Nanobody design against a FAS1 domain-containing protein

The target was a FAS1 domain-containing protein from leotiomyceta.

Target sequence, possibly a single domain of the protein: MPSPGSSITLSDVIGTERLISIFSGFTRDIDTVSQRLESSSLNTTVLAPSDTAIRELPRKPWEDPRDYAALGTNAYGGEDGEDRAHKNLRRFVEAHVVPESPWGKETKVQTVAGNTVWWEEKEGKRWVMPGSIEVETVAKSVGNGEVWIMKGVNNYA

Starting nanobody, numbered sequentially along the chain: EVQLVESGGGLVQPGGSLRLSCAASGGLSNIYRLGWFRQAPGKEREFVAAIFIDFGSPAYADSVKGRFTISADNSKNTAYLQMNSLKPEDTAVYYCAKREYGKWRDWGQGTLVTVSS

Co-folded model of the target and the binder:
């Protein structure tokens, strides 16, 4: 088990996992998350959706139907649009960051976005609840936490 | 750090076309969002276009929409800005940058585009 204070951090390893290249890239744009992953004094479980899971989403992680309803097809154009997309992306990323590691089985926690999650074990696999999202693998375990590769996404709306 | 190098600028007549390149020394796979900006003399740097690399999803400033096209080629580690129907007001030094920590960072040195007859 990694311990607090190790010199190897989640920020050192998350970019090396090919199955989550999209999510890894998103974390670098979200300052609160990026700073957490770099901190040897904070413990984090990253519930990283796979590239496949993200590509299958009905909307891009930075898109919100309410923005389209209010602003039309140019909702994400220009500097205001960049800020709007960033805010939406922050919500998406933070919904996948658990500020606890190790994260005990069936222990309810709030993600950085504030939604409540826990995980259960069935037939040797981990399932993140309440959405019953299968954990494909615990890909990395380092001094300040773990990266779990997820076959789906948490609720981020 | 990723180093970004712009190229492809030059002198062109109004109505002409140019294609700018932004080569990423660390590769595009480490960049989720890349943008083009420009700065005319005496003006602040302004947004031109940006792309989410893995999705190919572009966004444009209103002043260039329909005339400019941003794209990326991961196999060549290069992003492009195709500029068509150029106008004198497009004259500027063009820069590329990547998005990180909510900011545009790792700016290139710039490439000059001059549109005049």

Nothing was measured, and all structures and effects on binding were a model's predictions.

The first step changed glycine 102 to serine in the binder's CDR3 and was predicted to weaken binding. Gly102 had hydrogen-bonded through its backbone to target Asp29, and the variant could not be placed confidently on the target. So close an approach may have left little room for a side chain. The starting design remained the parent sequence.

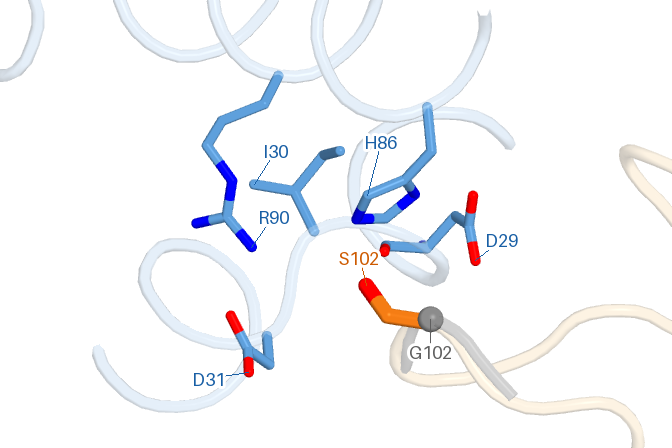
Glycine 102 to serine, overlaid on the earlier pose, with the old residue gray, the new one orange and target residues, including Asp29 and His86, blue. The close-ups each come from a single predicted structure, whose polar contacts are dashed; a bond that most other predictions lack is treated as absent in the text.

Proline 58 to threonine in CDR2, with lysine 103 to arginine in CDR3, ranked worse and was dropped. Binder Pro58 had made no consistent contact, and Lys103 had only grazed target Asp29. The variant's placement was uncertain, and these sparse contacts did not explain the loss.

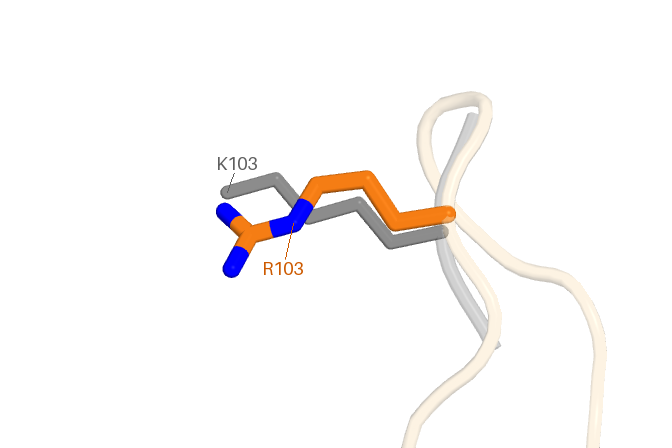
Lysine 103 to arginine, with no target residue near enough to draw.

The next step combined phenylalanine 52 to tyrosine and phenylalanine 55 to methionine in CDR2 with tyrosine 101 to arginine in CDR3, and predicted affinity was higher. Both CDR2 positions kept their partners: Tyr52 lay against target Trp62, and Met55 against target Ile22, Phe26, Ile54, Lys60 and Trp62. Binder Arg101 preserved the backbone hydrogen bond to target Arg28 and the contact with Ser34, while adding contact with Asp31, a hydrogen bond to Ser34 and a salt bridge to Glu38. A long, positive side chain plausibly suited this acidic patch, although the step isolated no single edit. All three entered the parent sequence.

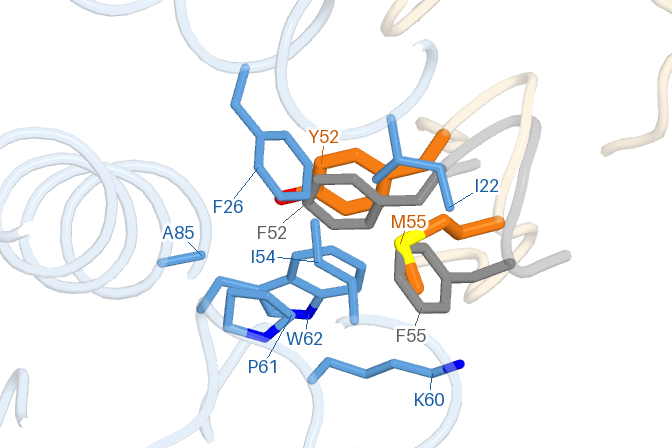
Phenylalanine 55 to methionine and phenylalanine 52 to tyrosine, beside target Ile22, Phe26 and Trp62.

Arginine 101 to lysine left predicted affinity about the same, and arginine was retained. Lysine held the backbone bond to target Arg28 and the salt bridge to Glu38, lost the contacts with Asp31 and Ser34, and added a backbone hydrogen bond to Asp29. Binder Asp54 also gained one to target Arg55. This suggested that the charge mattered more than the side chain's exact shape.

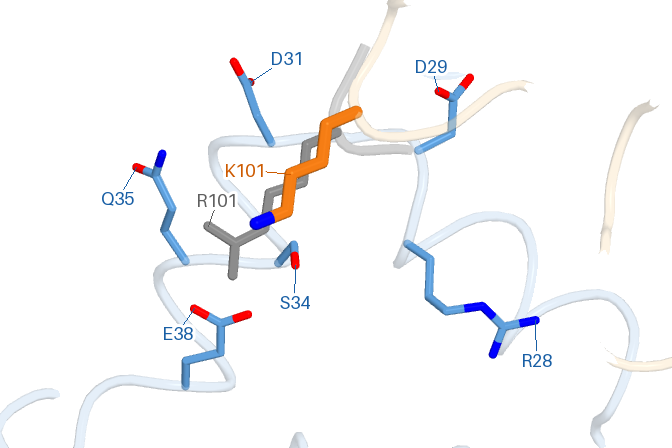
Arginine 101 to lysine, with target Arg28, Asp29, Ser34 and Glu38.

Tyrosine 52 to glutamate, aspartate 54 to lysine and arginine 101 to proline together ranked far worse and were discarded. No reliable complex emerged. Proline could not form the salt bridge to target Glu38 and lacked a backbone amide hydrogen, while glutamate put a charge where a ring had met target Trp62. Binder Asp54 had only brushed target Ser21, Ile22 and Arg55, but a lysine there might have repelled that arginine. Any of these could have contributed.

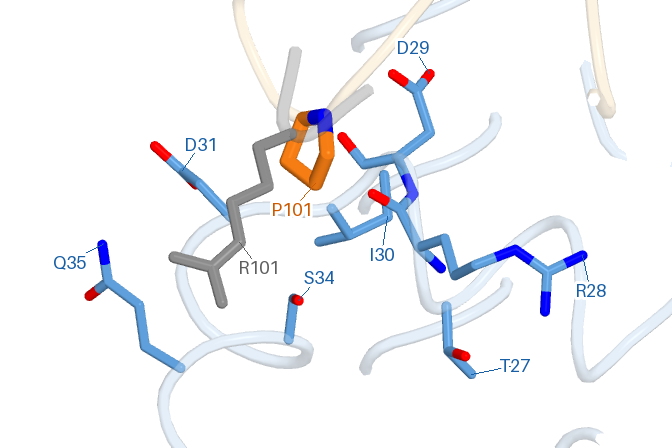
Arginine 101 to proline, overlaid on the earlier pose, near target Arg28, Asp31 and Ser34.

Predicted affinity was lower with tyrosine 52 to methionine and serine 57 to aspartate, both in CDR2, so neither was kept. Both positions still touched target Trp62, Asp57 also reached target Lys60, and binder Arg99 gained a salt bridge to target Asp83. The contacts did not account for the decline, though partly burying a carboxylate beside tryptophan may have been costly.

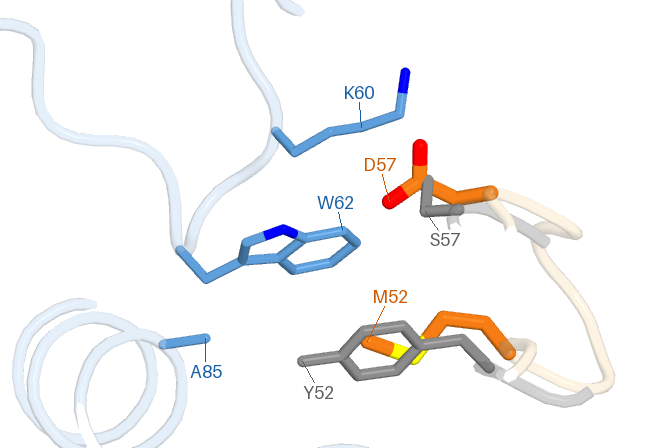
Serine 57 to aspartate and tyrosine 52 to methionine, with target Lys60, Trp62 and Ala85.

Arginine 33 to asparagine in CDR1, paired with arginine 101 to tyrosine, was predicted to weaken binding greatly. The arginines had formed salt bridges to target Glu82 and Glu38, respectively, and without them the model found no dependable binding arrangement. Losing two charge pairs was a likely cause, though their shares could not be separated. Both arginines stayed.

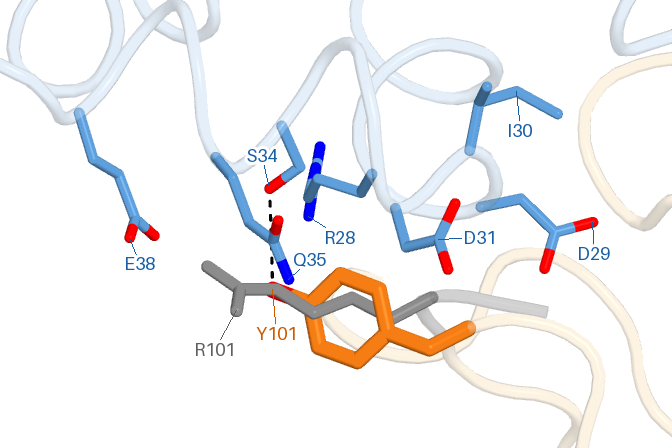
Arginine 101 to tyrosine, near target Asp31, Ser34 and Glu38.

Tyrosine 52 to valine ranked level with the parent sequence and was not adopted. Valine still met target Trp62. Elsewhere, binder Asp54 gained contacts with target Ile22 and Arg55, binder Tyr32 lost its hydrogen bond to target Asp29, and framework Phe47 lost contact with target Gly78 and Glu82. Position 52 apparently did not need a ring, which cast some suspicion on Asp57 in the earlier CDR2 pair.

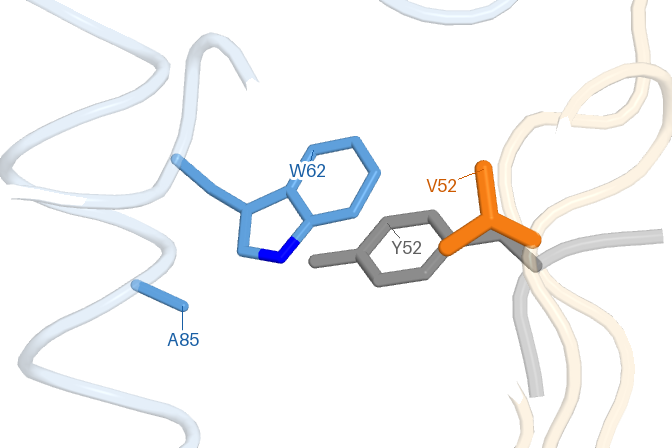
Tyrosine 52 to valine, beside target Trp62 and Ala85.

With methionine 55 to glycine, predicted affinity was much lower, and the edit was set aside. Met55 had rested in the largely hydrophobic patch of target Ile22, Phe26, Ile54, Lys60 and Trp62, whereas the variant had no well-defined position on the target. Removing the side chain probably left that patch uncovered and may also have loosened CDR2.

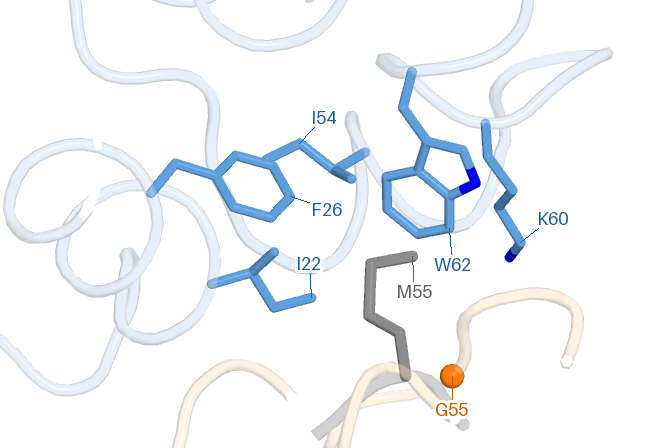
Methionine 55 to glycine, among target Ile22, Phe26, Ile54, Lys60 and Trp62.

A step combining alanine 50 to methionine, serine 57 to arginine and arginine 101 to serine ranked far worse, leaving the parent sequence unchanged. The modelled complex was unreliable. In CDR2, Ala50 had lightly touched target Glu82 and Ser57 had sat against target Trp62, so larger residues may have crowded the interface. Serine at binder position 101 also lacked the reach and charge to pair with target Glu38.

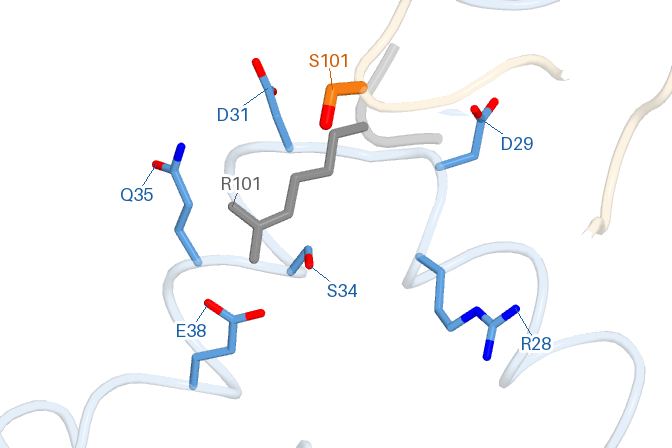
Arginine 101 to serine, with target Asp31, Ser34 and Glu38.

Tyrosine 52 to arginine with arginine 101 to leucine was predicted to weaken binding sharply and was not carried forward. The pair put a charge into the position facing target Trp62 and removed the one facing target Glu38. Either mismatch could have mattered, but the structure was too uncertain to say.

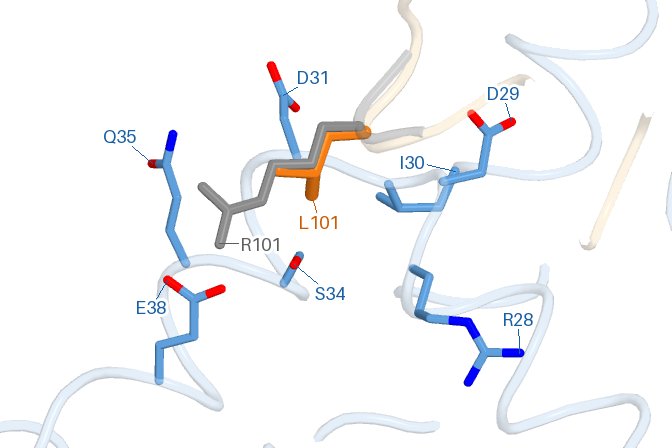
Arginine 101 to leucine, overlaid on the earlier pose, near target Asp31, Ser34 and Glu38.

Serine 57 to proline, made alone, ranked far worse, and serine stayed. It had lain against target Trp62, while the proline variant could not be positioned with confidence. Proline has no hydroxyl and restricts the backbone, so it may have distorted this part of CDR2.

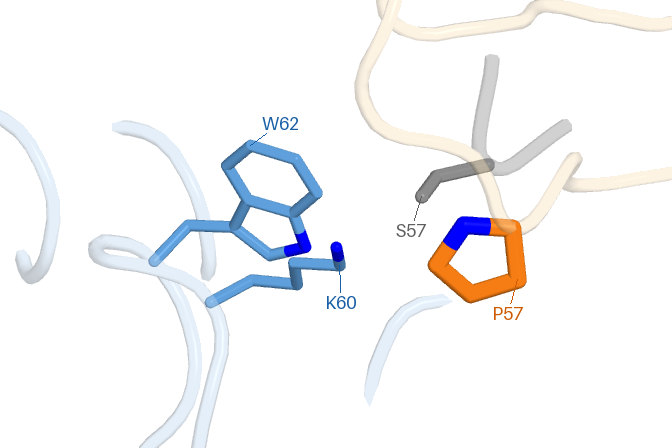
Serine 57 to proline, beside target Lys60 and Trp62.

Tyrosine 32 to phenylalanine in CDR1 was predicted to strengthen binding and joined the parent sequence. The ring kept its contacts with target Gly25, Phe26, Asp29 and Leu89, losing only the hydrogen bond to Asp29. In these partly nonpolar surroundings, that bond may not have repaid the cost of stripping water from the hydroxyl.

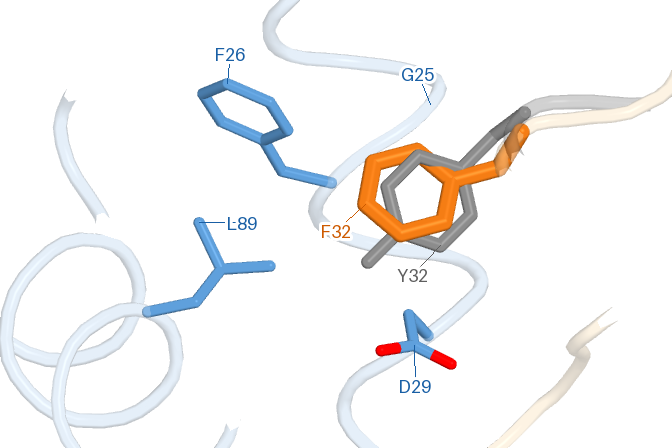
Tyrosine 32 to phenylalanine, with target Gly25, Phe26, Asp29 and Leu89.

Asparagine 30 to proline and isoleucine 31 to valine, both in CDR1, gave much higher predicted affinity and were carried forward. Binder Asn30 had only skimmed target Arg28, and Ile31 had lacked a steady partner. Now Pro30 met target Ser21, and Val31 met target Ile22. Binder Gly27 gained a backbone hydrogen bond to target Arg28, and binder Asp54 a salt bridge to target Arg55. In exchange, binder Phe32 lost contact with target Gly25, Phe26 and Asp29, and binder Lys98 came near the like charge of target Arg28. The loop seemed to have settled differently, perhaps stiffened by proline, but neither edit was tried alone.

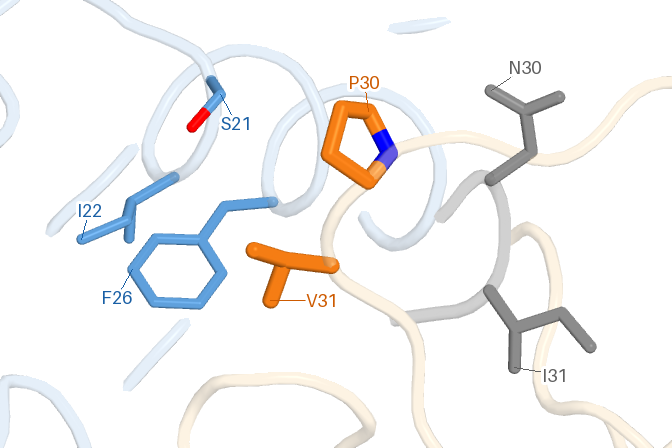
Asparagine 30 to proline and isoleucine 31 to valine, with the old binder overlaid on the new pose, near target Ser21, Ile22 and Phe26.

Arginine 101 to leucine, this time on its own, ranked far worse and was rejected. Leucine lay against target Asp29, Ile30 and Asp31, with a backbone hydrogen bond to Asp29, but the bonds to target Arg28, Ser34 and Glu38 were gone. CDR1 gained nonpolar contacts, while binder Gly27, Met55 and Tyr60 lost their links to target Arg28, Ile22 and Gly78, respectively. Since lysine had been tolerated, the missing positive charge was the likeliest cause.

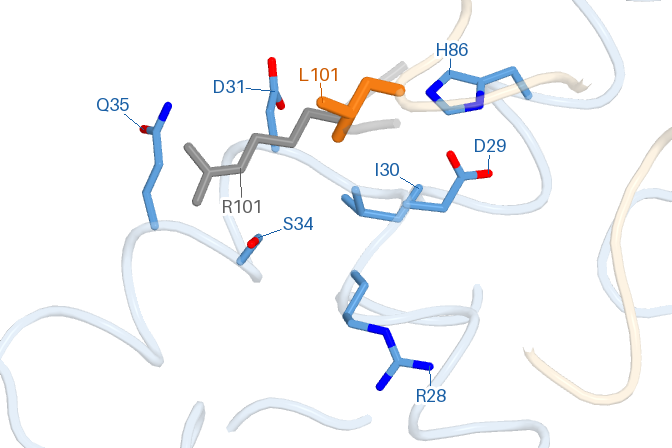
Arginine 101 to leucine, with target Arg28, Asp29, Ile30 and Asp31.

The best design ranked far better than the start, from which it differed by Pro30, Val31, Phe32, Tyr52, Met55 and Arg101. Its sequence was: EVQLVESGGGLVQPGGSLRLSCAASGGLSPVFRLGWFRQAPGKEREFVAAIYIDMGSPAYADSVKGRFTISADNSKNTAYLQMNSLKPEDTAVYYCAKRERGKWRDWGQGTLVTVSS

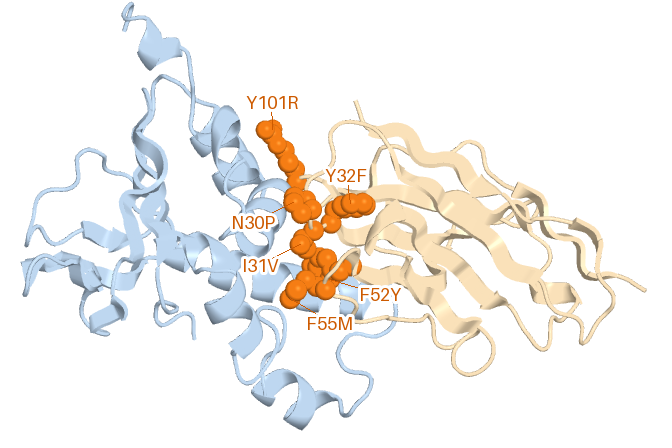
The whole final complex, with the target pale blue, the binder pale orange and side chains that differ from the start as orange spheres.

Overall, the predictions favored positive binder side chains facing the target's acidic residues. The clearest case was arginine or lysine at position 101, opposite target Glu38. Binder Arg33 and Arg99 also paired with target Glu82, and Arg99 with target Asp29, though neither was edited alone. Around target Ile22 and Trp62, the predictions favored a substantial nonpolar residue such as methionine at binder position 55, an uncharged one such as tyrosine or valine at 52, and serine at 57, which hydrogen-bonded to target Trp62 in the final model. In CDR1 they preferred Pro30 and Val31 as a pair, and phenylalanine over tyrosine at 32. The unedited framework residues Phe47, Tyr60, Asp62 and Lys65 supplied further contacts.

The binder edits to avoid, on these predictions, were removing the charge at 101, removing the side chain at 55, placing proline at 57 and enlarging Gly102 even to serine. New charges at 52 or 57 also looked unfavorable, although they were tried only alongside other edits.